Mutations in a minibinder against a Caulobacterales copper-binding protein

Target sequence: MKTQILAPVVAIALLASSTADAHHAFNMYDATTLSLTGTVKTWVWKNPHAMMDLVATMPDGSTQQWQIELSAPNIIGRRGWNKDSIKVGDKLPVTIHPMKDGSKYGLLMTATRPDGQVLKDKA

Starting binder, 94 residues: SEEEVEKMSDEEKLLYYFRKGAELSRAGASPEEIEQQQLRMYDALTRLAERKPEFKPLLSLARKQHREFVFTGSFNAGLDEFERAILEALRASQ

Structure prediction before any mutation:
Amino acid sequence: MKTQILAPVVAIALLASSTADAHHAFNMYDATTLSLTGTVKTWVWKNPHAMMDLVATMPDGSTQQWQIELSAPNIIGRRGWNKDSIKVGDKLPVTIHPMKDGSKYGLLMTATRPDGQVLKDKA
Amino acid sequence: SEEEVEKMSDEEKLLYYFRKGAELSRAGASPEEIEQQQLRMYDALTRLAERKPEFKPLLSLARKQHREFVFTGSFNAGLDEFERAILEALRASQ
């Protein structure tokens, strides 16, 4: 049986996509960070980006609904994520870079799962 | 070529990358290929908006379009309106 060594080729193409995503996301997003804790309302595992809707509880007791963008599934899959990493109803502490336009839209840096596992995307 | 495009003004880059992204989307290119053009369009737009206030409204439009693109994987809806806004800002900046 011949050795199958072509699997890395797919990974190389995905790395090129990762570079473009990182640059694009940085320019639209604030360099500063925001910490939120909230309950997952939706979790979407598809291209071009994974996404969640989070209903965050603010320090004053009010709620805010946030859309949170992640990198593409194949990119974050190499970082330990999978389609079942997040479940609707999970309470998650997250850190994000908010979009510069003041909308409730951010780019995920970290999410802490209910079991304490920290999952990472953008620095 | 990429060398020729890199020598373009930011005004030329804005329109070029907008149209390239739309062309790729109509041709069924991958979301990753489309997004790379949108990223370059947004970079040029950001530099223009820092210098020329007529481009600032386009930043909000581009960010809204990005949110829609992430959800749909397509760069198809509202392109005529977006292109008209680009062309109006370019004319106003002359």
């Amino acid at each position: 049986m011949k050795t199958q060594i072509l699997a890395p080729v797919v990974a190389i193409a995905l790395l090129a996509s990762s570079t473009a995503d990182a640059h694009h996301a940085f320019n639209m997003y604030d360099a500063t960070t925001l910490s939120l804790t909230g309950t997952v309302k939706t979790w979407v595992w598809k291209n071009p980006h994974a996404m969640m809707d989070l209903v965050a509880t603010m320090p004053d007791g009010s709620t805010q609904q946030w859309q949170i963008e992640l990198s593409a599934p194949n990119i974050i899959g190499r970082r330990g994520w999978n389609k079942d990493s997040i479940k609707v109803g999970d309470k998650l502490p997250v850190t994000i870079h908010p979009m510069k336009d003041g909308s409730k839209y951010g780019l995920l840096m970290t999410a802490t799962r209910p079991d304490g596992q920290v999952l990472k995307d953008k620095a | 070529s990429e060398e020729e495009v890199e020598k373009m003004s930011d005004e030329e880059k804005l329109l070029y990358y907008f149209r390239k992204g739309a062309e790729l989307s109509r041709a069924g290119a991958s979301p990753e290929e489309i997004e790379q053009q949108q990223l370059r369009m947004y970079d040029a737009l950001t530099r223009l908006a820092e210098r020329k206030p007529e481009f600032k409204p386009l930043l909000s439009l581009a960010r809204k379009q990005h949110r829609e693109f992430v959800f749909t994987g397509s760069f198809n809806a509202g392109l005529d309106e977006f292109e008209r806004a680009i062309l109006e800002a370019l004319r106003a900046s002359q």

The site consists mostly of target loops, around His24 to Tyr29, Lys46 to His49 and Met99 to Ser103, with Met51, Glu69 and Tyr105 on strands. The binder meets it with helices 3 and 4. All structures and binding effects here are predicted from modelled interfaces, and none is measured. Mutations are always in the binder, and the baseline is the best design so far.

Trial 1 tests Gln36Glu and Gly78Val, and the predicted verdict is neutral for binding. Gln36 on helix 3 only grazes target Ser17, while glutamate holds no steady contact, nor does either residue at loop position 78. The pose shifts, but the starting design remains the baseline.

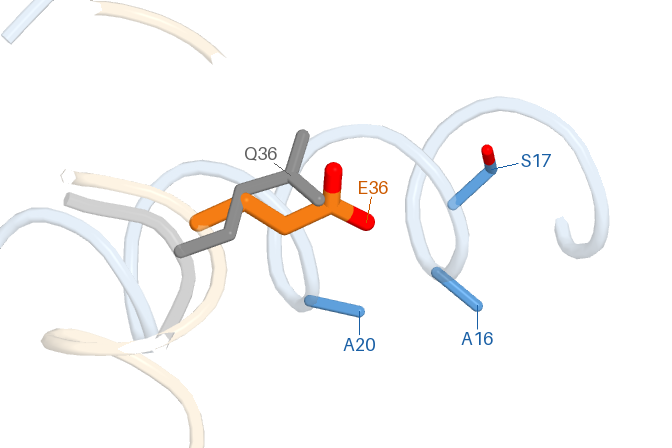
Gln36Glu near target Ser17, with the old side chain gray, the new one orange and target residues blue. In every panel, a dashed line is a polar contact in that particular model; the text counts only contacts that most of the models share.

Trial 2, Leu39Glu with His66Phe, seems in the model to hurt binding badly. Leu39 on helix 3 rests against target His24, and His66 on helix 4 lies on target Met28 and hydrogen-bonds to target Glu69. The variant has no reliable pose. Glutamate puts charge into a packing position and phenylalanine cannot keep the hydrogen bond, so either could be responsible.

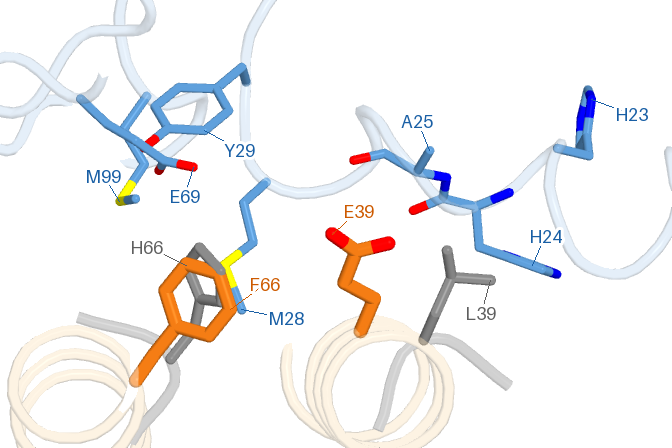
Leu39Glu and His66Phe near target His24, Met28 and Glu69.

Trial 3, with Gln36Asn, Leu39Ala and Ala62Leu, is predicted to bind less tightly than the baseline. In a shifted pose, Ala39 only brushes target Ala22 and His24, so lost packing is a plausible cost. Asn36 merely skims target His23, and Leu62 on helix 4 engages target Met28 no better than alanine.

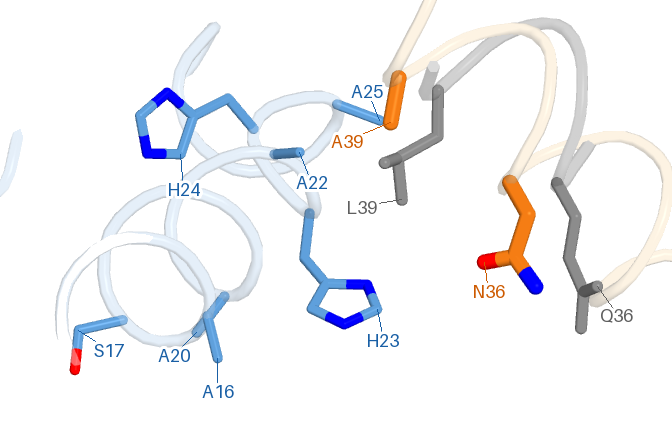
Leu39Ala and Gln36Asn near target Ser17, His23 and His24.

Trial 4 examines Gln38Ser and Ala62Pro, and the computed result is a large loss. The original residues make only light contact, with target His24 and Met28 respectively, yet the variant cannot be placed with confidence. Proline may disrupt helix 4, which carries much of the interface.

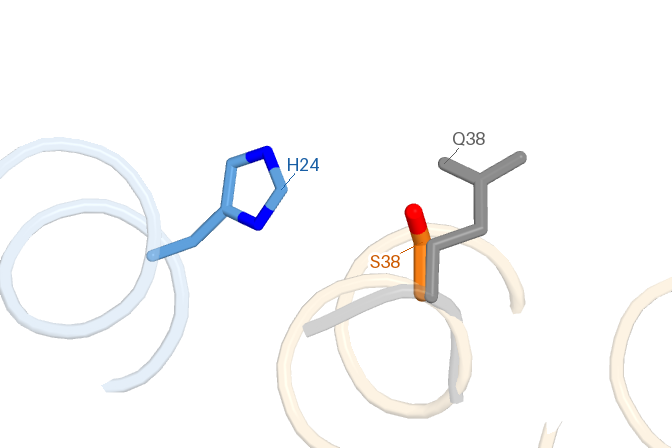
Gln38Ser beside target His24, laid onto the baseline pose.

In trial 5, Glu32Arg, Leu39Ile and Ala62Asp probably bind far worse, according to the model. No dependable pose emerges. The mutations reverse a charge near target Asn47, reshape the side chain on target His24 and put a carboxylate near the hydrophobic target Met28. Their effects cannot be separated.

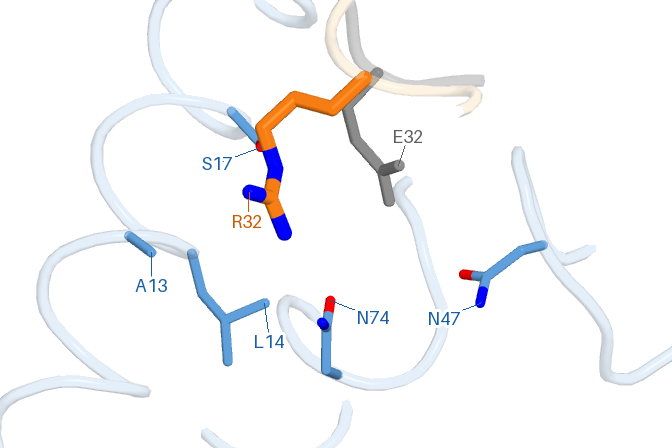
Glu32Arg near target Asn47, laid onto the baseline pose.

Trial 6 combines Gln36Tyr, Tyr42Trp and Val70Lys, and is predicted to be strongly destabilizing for binding. Tyr42 on helix 3 sits against target Asn27 and Met28, and Val70 on helix 4 against target His49 and Met51. The variant's placement is uncertain. A larger ring or a long, charged lysine may not fit these spots.

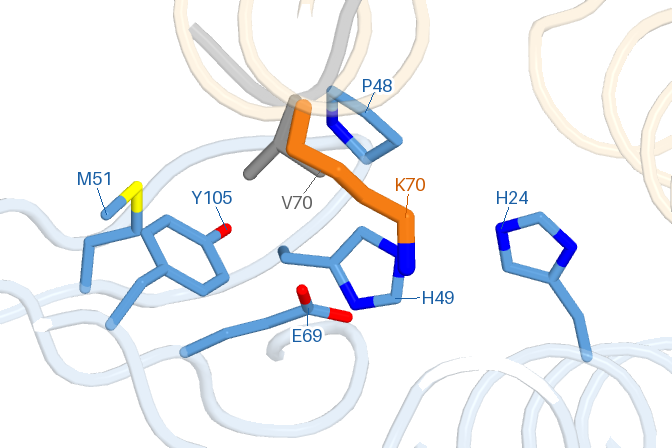
Val70Lys near target His49 and Met51, laid onto the baseline pose.

Trial 7, Leu39Ala with Arg67Gly, appears to hurt predicted binding severely and yields no credible pose. Arg67 on helix 4 lies along target Met99 and Tyr105 and forms a salt bridge with target Asp101. Glycine can do neither and tends to loosen helices, while alanine again trims the side chain facing target His24.

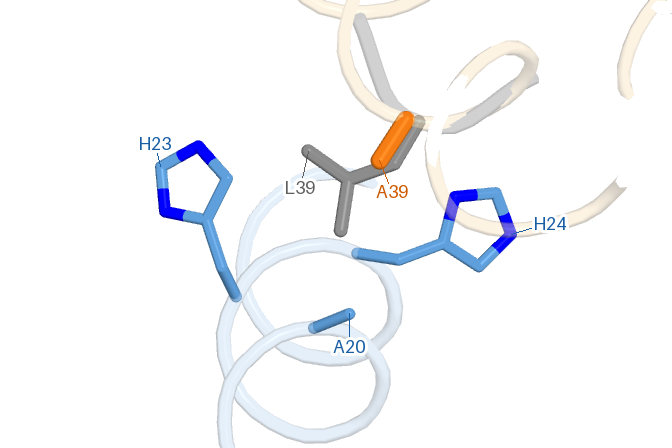
Leu39Ala near target His24, laid onto the baseline pose.

Trial 8, with Glu32Gln, Arg67Ser and Phe71Tyr, is expected to bind less tightly, and its pose is unreliable. Phe71 hydrogen-bonds to target Lys46 through the backbone, which tyrosine could also do. Serine's inability to form the salt bridge with target Asp101 is the likelier cost.

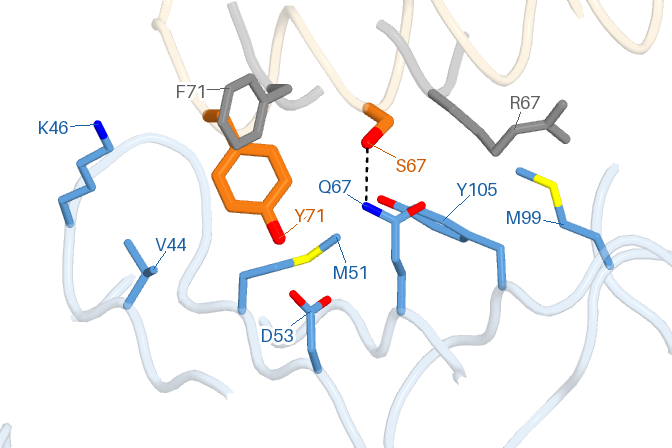
Phe71Tyr and Arg67Ser near target Lys46, Met99 and Tyr105.

Trial 9 examines Pro31Phe, Phe69Val and Phe71Gly, giving a predicted loss. Binder Pro31 and Phe69 both press on target Pro48. Phe31 keeps that contact, but Val69 hardly reaches it and Gly71 holds nothing steadily. The pose moves and binder Tyr42 leaves target Asn27. Stripping the rings from helix 4 plausibly costs more than Phe31 supplies.

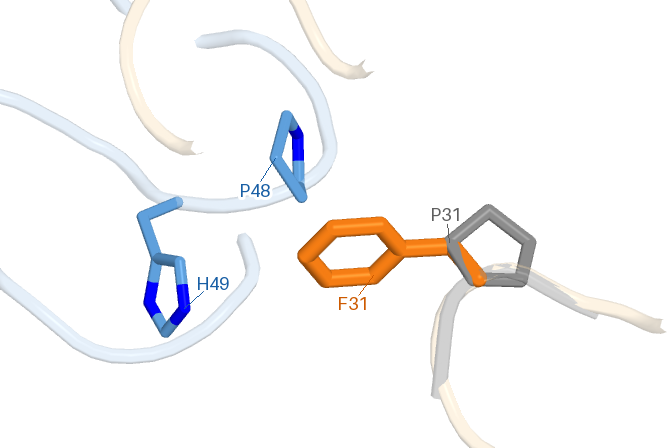
Pro31Phe near target Pro48 and His49, with the old binder laid onto the new pose.

In trial 10, Glu32Gln, Asp43Pro and Arg67Gln give far worse modelled binding. No trustworthy pose is found. Asp43 only grazes target His23 and Asn27, but proline there could distort helix 3, and Gln67 lacks the charge to pair with target Asp101.

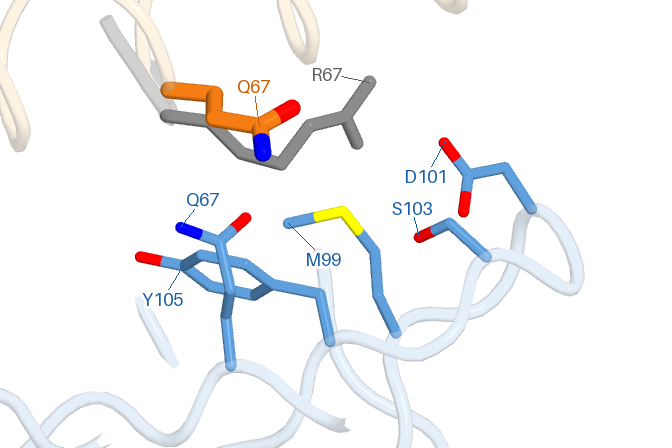
Arg67Gln near target Met99, Asp101 and Tyr105, laid onto the baseline pose.

Trial 11 pairs His66Asn with Gly73Leu, and the computed verdict is strongly destabilizing. The pose is again unresolved. Asparagine can hydrogen-bond but has no ring to lay on target Met28, and leucine may strain the binder loop near target Pro48.

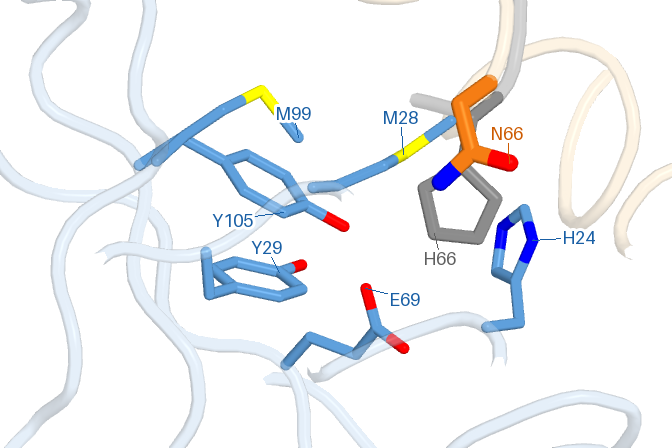
His66Asn near target Met28 and Glu69, laid onto the baseline pose.

Trial 12, Leu39Ile with Phe69Trp, seems in the model to help binding. Position 39 trades target His24 for target Phe26, a suitable hydrophobic partner, and Trp69 offers target Pro48 a broader ring. Binder Phe71 picks up target Met51 and Gln67, although binder Arg67 loses target Met99. Neither mutation can take sole credit, but Ile39 is evidently tolerable, which points to its companions in trial 5. Both mutations enter the baseline.

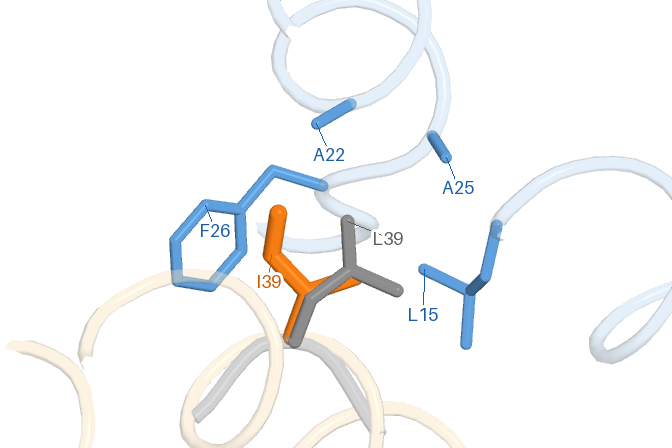
Leu39Ile near target Phe26, with the old binder laid onto the new pose.

Trial 13, with Thr46Leu and His66Arg, is predicted to bind much less tightly than the new baseline. Leu46 on helix 3 touches target Asn27 but loses threonine's hydrogen bond to it. Arg66 forms a salt bridge with target Glu69 but gives up histidine's packing on target Phe26 and Met28. As the pose shifts, the binder also loses its Tyr42 contact with target Asn27 and its Arg67 bridge to target Asp101.

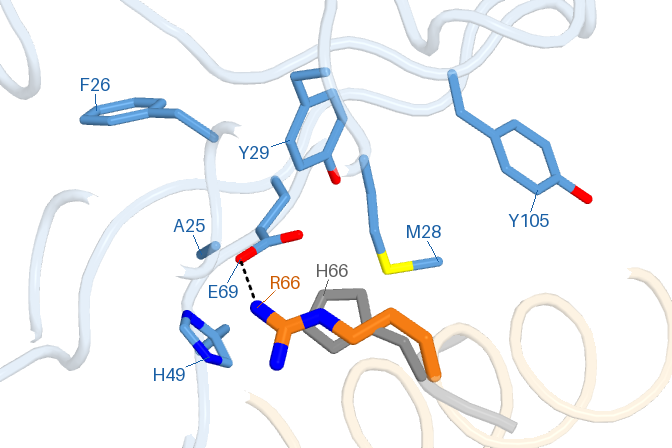
His66Arg near target Phe26, Met28 and Glu69.

Trial 14 examines Ile39Met and Trp69Met, and the modelled result is a loss. Met39 lies on target Met28 instead of Phe26, and Met69 lets go of target Pro48. New packing by binder Val70 on target Glu69 and binder Phe71 on target Tyr105 apparently does not compensate. As in trial 9, this suggests position 69 benefits from a ring.

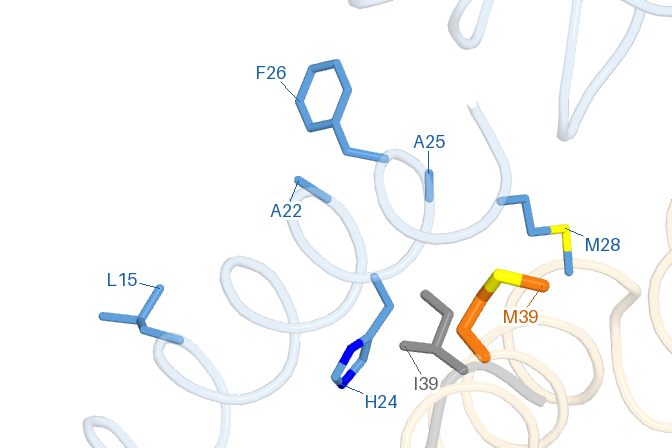
Ile39Met near target Phe26 and Met28.

In trial 15, Arg47Lys, Arg67Lys and Val70Ala improve on the baseline's predicted binding. In a shifted pose, Lys67 retains target Asp101 and Tyr105, recovers target Met99 and adds a hydrogen bond to target Ser103. Ala70 keeps target His49 but releases target Met51, and binder Phe71 leaves target Gln67. Position 47 on helix 3 has no steady contact either way. Lysine's slimmer tip may fit this loop better, though its effect is not isolated. All three mutations carry forward.

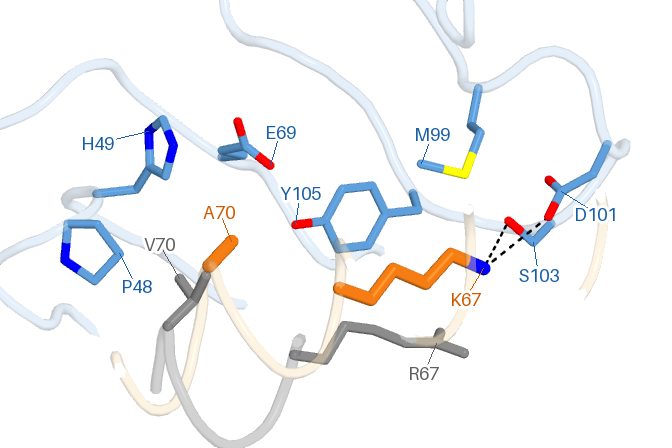
Arg67Lys and Val70Ala near target His49, Met99, Asp101, Ser103 and Tyr105.

Trial 16 combines Thr46Leu, Lys67Arg and Phe71Leu, and is computed to be strongly destabilizing. Leu46 again loses the hydrogen bond to target Asn27. Arg67 bonds to target Gln67 and Tyr105, leaving target Met99, Asp101 and Ser103. The shifted pose also parts binder Pro31 from target Pro48 and binder Tyr42 from target Phe26. Gains such as Leu71 settling on target Met51 and binder Asp43 bonding to target Asn27 seem insufficient.

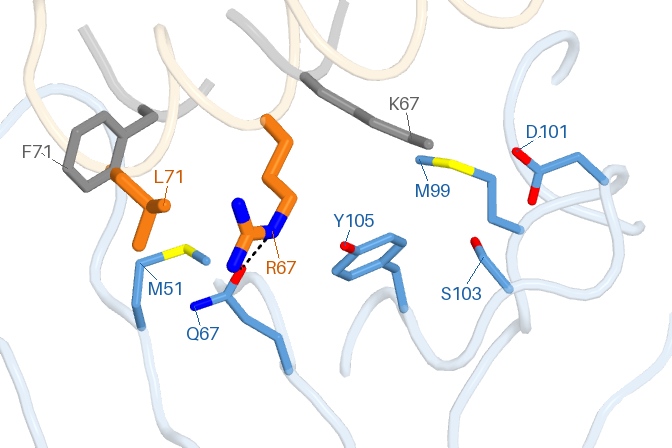
Lys67Arg and Phe71Leu near target Met51, Gln67, Asp101 and Tyr105.

Trial 17, Gln36Glu with His66Arg, seems to hurt predicted binding. Glu36 loses faint contacts with target Asp21 and His23. Arg66 keeps target Phe26 and Met28, bridges to target Glu69 and hydrogen-bonds to target His49 instead of Tyr29. The pose shifts, taking binder Gln38 off target Phe26. The contacts do not clearly explain the loss, though trial 1 makes Gln36Glu the less likely cause.

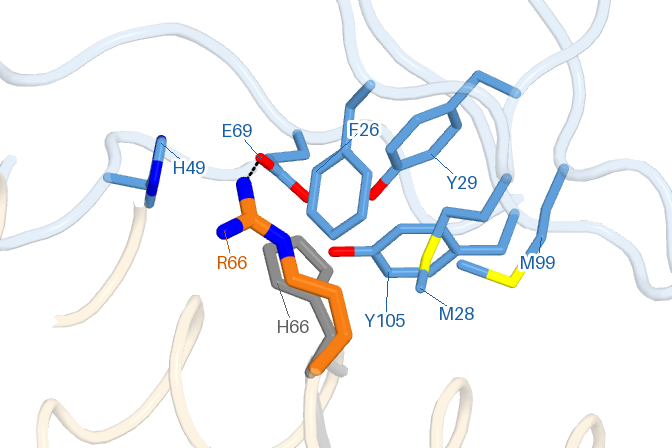
His66Arg near target Phe26, Tyr29, His49 and Glu69.

Trial 18, with Thr46Leu, His66Arg and Phe71Leu, is expected to bind much less tightly. The position 46 hydrogen bond to target Asn27 goes again. Arg66 pairs with target Glu69 and reaches target Tyr105, but abandons target Phe26 and Tyr29. Although Leu71 meets target Met51, the shifted pose pulls binder Glu35 and Gln38 off target Phe26, and binder Arg63 off target Met28. Weaker packing along this loop probably outweighs the salt bridge.

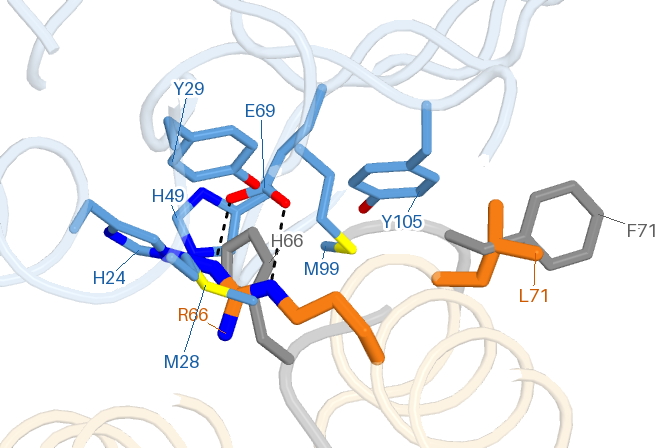
His66Arg and Phe71Leu near target Met28, Tyr29, Glu69 and Tyr105.

The best design is the trial 15 variant, carrying Leu39Ile, Arg47Lys, Arg67Lys, Phe69Trp and Val70Ala. It has a confidently modelled interface and is predicted to bind far better than the start.

Final binder: SEEEVEKMSDEEKLLYYFRKGAELSRAGASPEEIEQQQIRMYDALTKLAERKPEFKPLLSLARKQHKEWAFTGSFNAGLDEFERAILEALRASQ

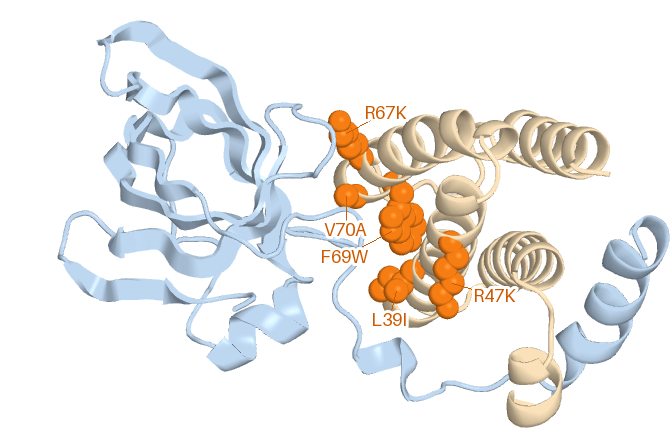
The final complex, with the target pale blue, the binder pale orange and side chains that differ from the start as orange spheres.

The predictions favor a binder that encloses target Phe26 and Met28, here using Glu35, Gln38, hydrophobic Ile39, aromatic Tyr42, Arg63 and His66. Binder position 66 seems to want histidine, which combines ring packing with hydrogen bonds to target Tyr29 and Glu69, and position 46 a hydrogen-bonding group such as threonine for target Asn27. Position 67 favors a long, positive side chain for target Asp101, with lysine in the best design. Target Pro48 is best met by binder Pro31 and a large aromatic at 69, and target His49 by a hydrogen bond from binder Glu35 and a small nonpolar residue at 70.

The predictions disfavor new prolines within the binding helices, alanine or glutamate at binder position 39, leucine at 46, loss of charge at 67, lysine at 70 and replacement of His66, even by an arginine that gains a salt bridge. Every trial changes several residues, so each of these preferences is an inference.